# Minibinder mutations against a DUF4365 domain-containing protein

The target was a DUF4365 domain-containing protein from Pseudomonadota.

Target sequence: MTLPAHKTTDGAAAARYAAGLLGVATCAETTATTMAEDAGKVDVKFSFRHIVATGKLITAHAQVKAGPSYRRDSSNTQFLTLRIDKATLQALSGTGMPGLVIWVPPPPMDRLYWYATDPRRPLRTPAKVRRTQYLRPSLRYDLSRLYDYASWSRRYTKQTVAALSSAQVMPRAKEAYKALKAQQWHNPLVGPLQITRFAWRHITRRSKSVARRTMSLRILPYLKAFLASPPDRYTSNFVGLKANGSITTETRYLMCWYRQALTVDGESHSLLVRIREEITYPTEWAKRPLSDTEVQQVATLAAWWCKRDK

Starting binder: MDFIVASVGGNNPADTLQFLLAVLEFLAEDGELGDDSREMRSALRRLLRSSRKYSEAELEAKLDDILDAY

Modelled complex:
């Protein structure tokens, strides 16, 4: 009887390795690996707690693809291009829920890359995956947000922005920002949202045009109508990892888009809100069990902006 | 250009186009995008200006072409 070695790239060994690491990264309550009836498919089903909705359990599905044959050659320093067959993407997307494809590269297997289906988008092949999009304890945050899409509804009302004299703009903005800072905020993407001098300093000292800075100050009193509401769309931009001793801090920026949020001078505008997210976890998180209390997150309002709708 | 796009609210390529352009223009004005994003942003603006003459499938294909090229 021949047992698989940990260094092999066969599907079953890769799936066990990927399931273990996925379970640690998401602080999963359950993981299960199933060798699919059609050869070469390795499935992982796992459950984990939502980052914002306390008590909510997410059950998700991943397929593991192992070895060099799934990667296409690419000179691009920002992306990997992965061969993911349409049947895999259709199977994961057909549930109406996000699914994952995890690519296990050949040894040394430093990073396991992930790609999430979006059930609301057409399937794309080959898949482009950021070289920074690999399993880390931040994955639970990404999956929670992707999983929530079906429960979100528009819960904001269009705001009409008052015309102000130039003398009125800054005093009203200062009063409004003081009021925002005095309140506790809960945002559907990040949970508790901190409002500090960080965004104020960004908005008031930026080198962009006077007109744009003035507009950002004009719309500031209306932010309160949106900060606790789900956006129509968002991005998550990875910034970097910084290790300080045994703790790693992962920094990202979220950009939230509220379509047709404002009427400014008689014209419809969308609102953009930027949030800085800092997630801390043990640097050696992959080498031992990870408690979800060891994964901490701080989200801070970073900026806001409006743009006329086309 | 290095960002992850996730969306809520459906699979409408015209909304995706408006959203991506708004995000990229914000980041460019912040000084967080290099000059290499200028061609991508110009291509997206041109596509937005002509978007009404395309079906959703055509618009999505053209958007994908731009995203793949840059």

Every structure and binding outcome here was computed, not measured.

## The binder's N-terminal strand

With I4V, the binder's predicted affinity stayed about where it was. Both isoleucine and valine paired with target Ser236 through a backbone hydrogen bond, which did not need the extra carbon of isoleucine. The starting binder remained the template, the best design so far and the basis for the next variant.

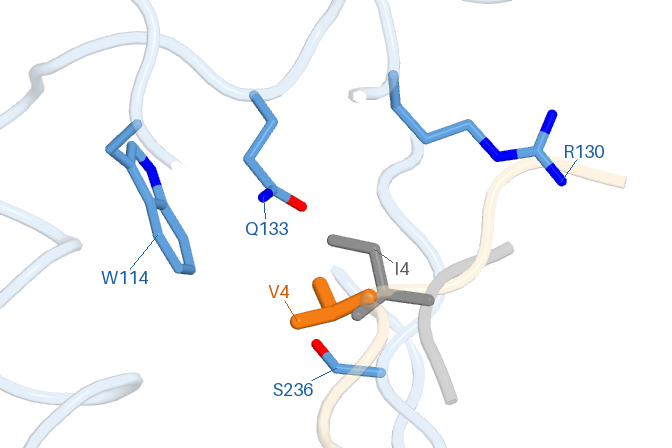
I4V near target Trp114, Arg130, Gln133 and Ser236, with the old side chain gray, the new one orange and target residues blue. The close-ups each come from a single predicted structure, whose polar contacts are dashed; a bond that most other predictions lack is treated as absent in the text.

When introduced into the template, A6G improved predicted binding. Glycine gave up alanine's packing against target Tyr234 but kept the backbone hydrogen bond, while binder Ile4 gained contact with target Trp114 and Leu146. Removing the methyl group may have let the strand settle closer. This variant became the template.

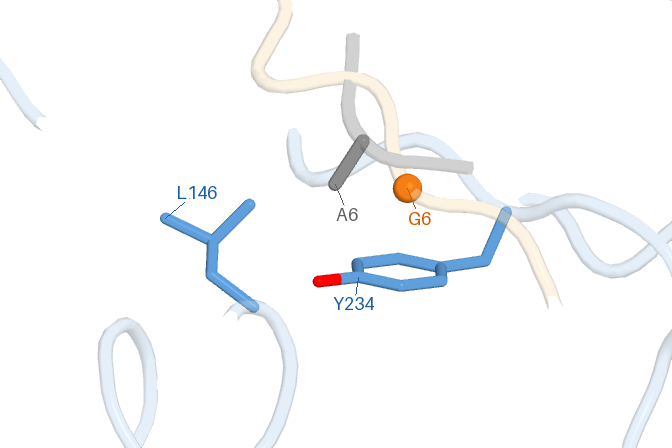
A6G beside target Leu146 and Tyr234.

The variant carrying D2E roughly matched the template in predicted binding. Just ahead of the strand, binder Asp2 had formed a salt bridge with target Arg130 and a hydrogen bond to Thr132, whereas the longer glutamate only grazed that area. The contacts did not explain why this cost so little, and Asp2 was retained.

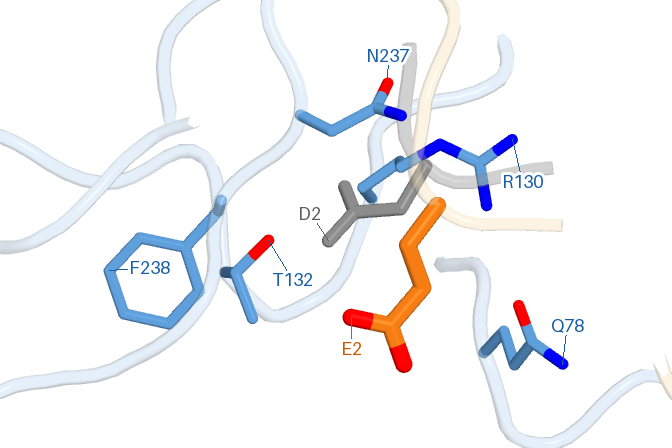
D2E among target Gln78, Arg130, Thr132, Asn237 and Phe238.

## The first helix, its following loop and the strand

With L20Q/E32Y, predicted affinity fell sharply. Binder Glu32, in the loop after the first helix, had formed a salt bridge with target Arg274; tyrosine merely rested against it. Within the helix, Leu20 had brushed target Thr235, and glutamine made no lasting contact. Binder Phe3 and Ile4 also lost packing against the target. Either the missing charge pair or a helix unsettled by glutamine could have been responsible, and neither mutation was kept.

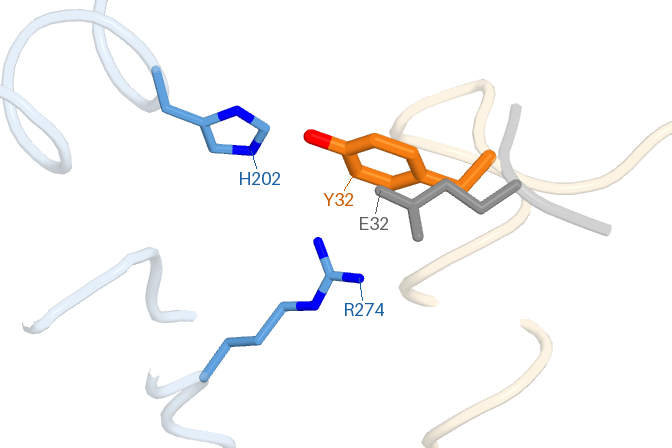
E32Y beside target His202 and Arg274.

Introducing F3M/D30E strengthened predicted binding. On the strand, methionine lay against target Thr235 and Asn237, as phenylalanine had. At the end of the first helix, Glu30 preserved aspartate's hydrogen bond to target His202 and salt bridge to Lys208, and added a salt bridge to Arg212. Longer reach into this basic patch was a plausible cause, although neither mutation was tried alone. Both entered the template.

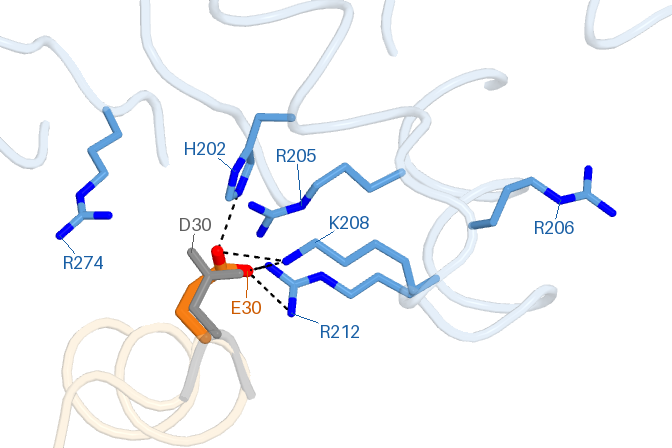
D30E with target residues including His202, Lys208 and Arg212.

The I4M/F19V variant was predicted to bind far more weakly than the template. In the first helix, Phe19 had spanned target Arg233, Tyr234, Thr235, Trp257 and Leu272; valine reached only Arg233 and Trp257. On the strand, Met4 kept the backbone pairing and the contacts with target Trp114 and Leu146, trading Asp142 for Arg130. Loss of the broad aromatic ring seemed the likelier cause, but the effects could not be separated. The variant was dropped.

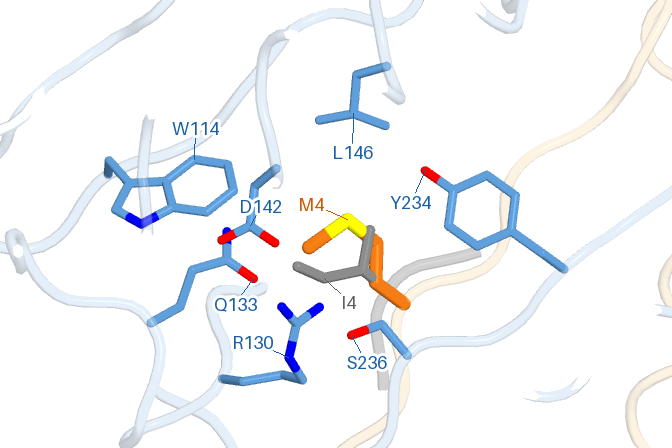
I4M with target residues including Trp114, Arg130, Asp142 and Leu146.

With G6A/F19Y/E25L/E32V, computed affinity dropped steeply. No reliable placement on the target emerged, so the new contacts were unknown. The mutations reversed the favorable change at position 6, added a hydroxyl to the well-packed ring at 19, and removed the acids that had paired with target Lys307 (from Glu25) and Arg274 (from Glu32). Any of these might have contributed, and the template stood.

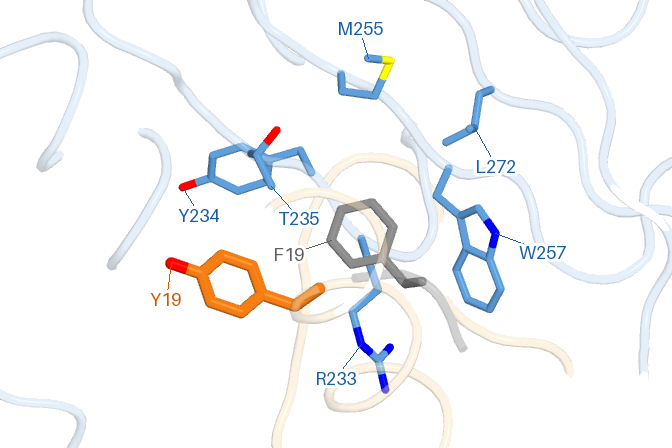
F19Y, with the variant laid onto the earlier design's pose, near target Arg233, Met255, Trp257 and Leu272.

Placed in the template alone, I4E impaired predicted binding. Isoleucine had nestled against target Trp114, Asp142 and Leu146. Glutamate lost that packing and the backbone bond to target Ser236, and brought its negative charge close to Asp142. Repulsion between the acids probably loosened this part of the strand, and Ile4 was kept.

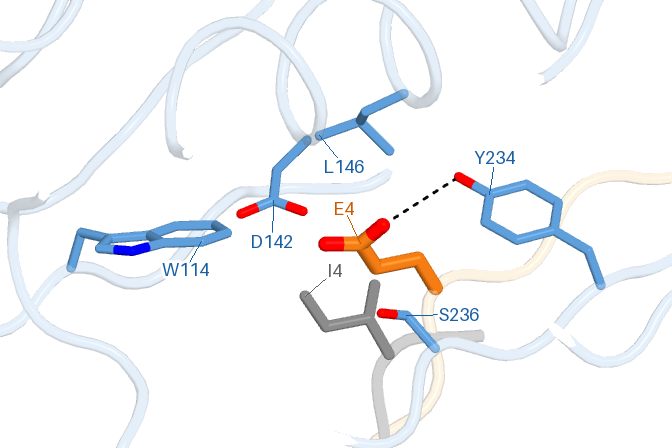
I4E among target Trp114, Asp142, Leu146, Tyr234 and Ser236.

## The strand's far end and the helical faces

The binder carrying V8R/A61D came out about level with the template in predicted affinity. At the strand's end, Val8 had touched target Trp152 and paired with the backbone of Asp232. Arginine kept these contacts, extended to target Tyr149 and Arg154, formed a salt bridge with Asp232 and hydrogen-bonded to the Trp152 backbone. The nearby positive charge of Arg154 may have offset those gains. In the third helix, Asp61 only skimmed target Arg124, where alanine had made no stable contact. The template did not change.

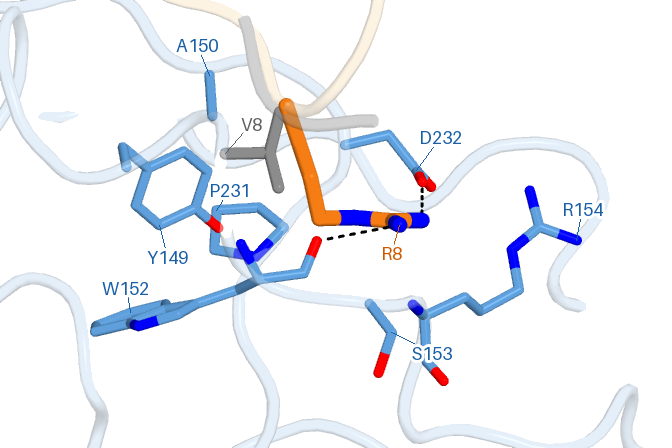
V8R with target residues including Tyr149, Trp152, Arg154 and Asp232.

With V8R/D15L/A22M/F26Y, predicted affinity rose. Arg8 again formed a salt bridge with target Asp232, close to Arg154. In the first helix, Leu15 gave up aspartate's salt bridge to target Arg259 but lay against Arg233 as well as Trp257 and Arg259. Ala22 had hardly reached the target, whereas methionine spread across its Ser270, Leu272, Trp305, Cys306 and Lys307. Tyr26 kept phenylalanine's contacts with target Met255, Arg274 and Trp305, losing Arg212.

Since V8R had brought no gain in the previous variant, fuller hydrophobic packing by the helix was a reasonable explanation, though no single mutation could be credited. All four were carried into the template.

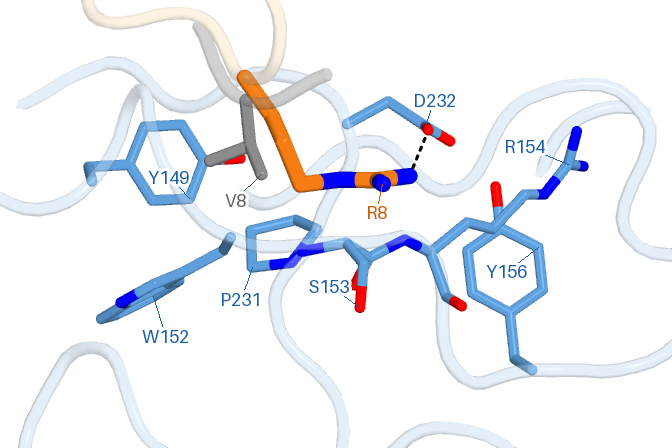
V8R with target residues including Trp152, Ser153, Arg154 and Asp232.

## The strand and its flanking loops

Adding I4R/S7A had no clear effect on predicted binding. Arg4 lost isoleucine's contact with target Leu146 but held on to Trp114 and the Ser236 backbone, gaining a salt bridge to Asp142 and a hydrogen bond to Gln133. These polar contacts may have balanced the lost packing and the nearness of positively charged target Arg252. Ala7 made the same contacts as serine, with target Arg120 and Arg233. Neither mutation was adopted.

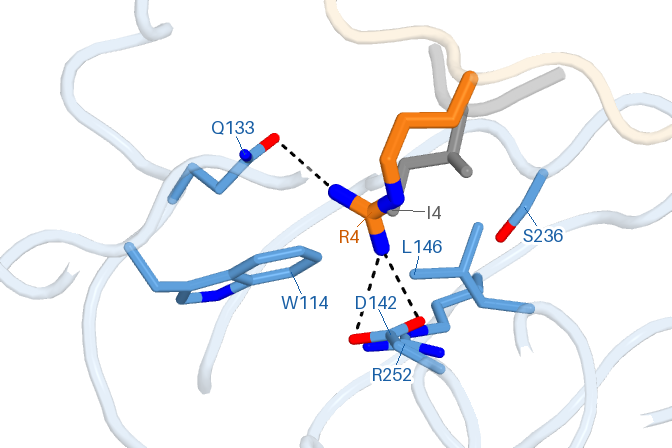
I4R with target residues including Trp114, Gln133, Asp142 and Arg252.

The S7A/N12D variant was predicted to bind about as well as the template. Ala7 still leaned on target Arg233, although here the backbone hydrogen bond to Arg120 was absent. In the following loop, Asp12 bonded to target Arg233 through its backbone, just as asparagine had. The new charge formed no salt bridge, which may be why it added nothing. The template was retained.

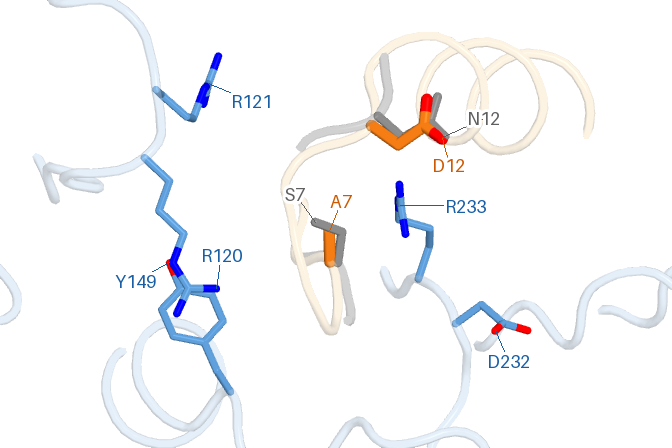
S7A/N12D near target Arg120, Arg121, Tyr149, Asp232 and Arg233.

With M1I, modelled affinity was essentially unchanged. The binder's first residue held target Arg130 through a backbone hydrogen bond with either side chain, so its identity probably mattered little. Some contacts along the first helix shifted without apparent benefit, and Met1 stayed.

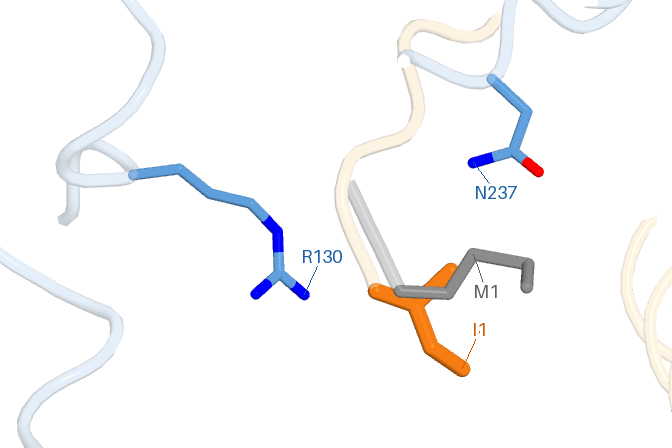
M1I beside target Arg130 and Asn237.

Introduced by itself, S7A made no appreciable difference to predicted binding. Alanine preserved the packing against target Arg233 and lost the backbone hydrogen bond to Arg120, suggesting that neither that bond nor the serine hydroxyl was essential. The template kept Ser7.

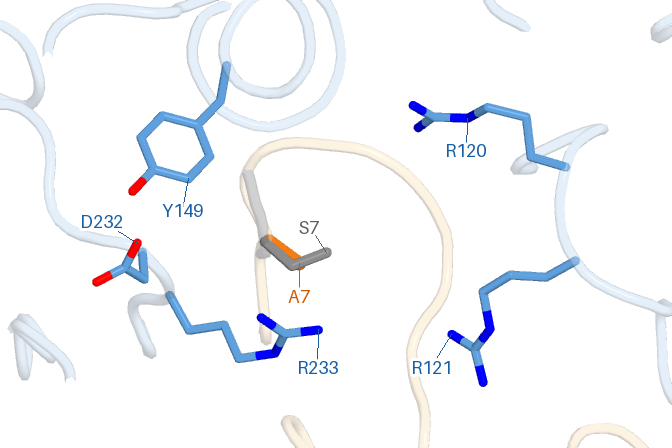
S7A near target Arg120, Arg121, Tyr149, Asp232 and Arg233.

## The whole interface

The best design overall carried F3M/A6G/V8R/D15L/A22M/F26Y/D30E. It was predicted to bind far better than the starting binder, and its interface was modelled with confidence.

Final binder: MDMIVGSRGGNNPALTLQFLLMVLEYLAEEGELGDDSREMRSALRRLLRSSRKYSEAELEAKLDDILDAY

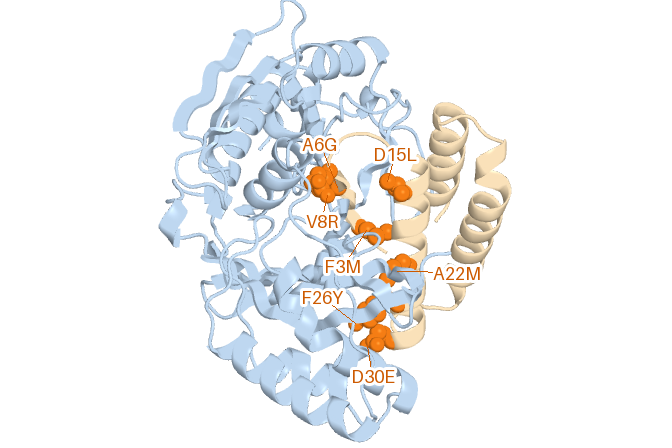
The final complex, with the target pale blue, the binder pale orange and side chains that differ from the start as orange spheres.

The predictions favored a binder strand paired backbone to backbone with target Asp232, Tyr234 and Ser236. Along it, glycine was preferred to alanine at position 6. Position 4 suited isoleucine and tolerated valine or arginine, while an acid there, next to target Asp142, was a choice to avoid. Position 8 accepted valine or arginine, and the conservative mutations at 1, 2, 7 and 12 mattered little.

On the first helix, the predictions favored large, mostly nonpolar side chains (Leu15, Phe19, Met22 and Tyr26) over the target surface around Met255, Trp257, Leu272 and Trp305. Acids bordered this face: binder Glu25 met target Lys307, Glu29 met Arg212, Glu30 met Lys208 and Arg212, and Glu32 met Arg274. Acids of the third helix also paired with target Arg121 and Arg124, though they were never mutated. Every variant that replaced binder Phe19 or Glu32 had far weaker predicted binding. Other mutations always accompanied those changes, but the cautious reading was to keep the phenyl ring at 19 and the negative charge at 32.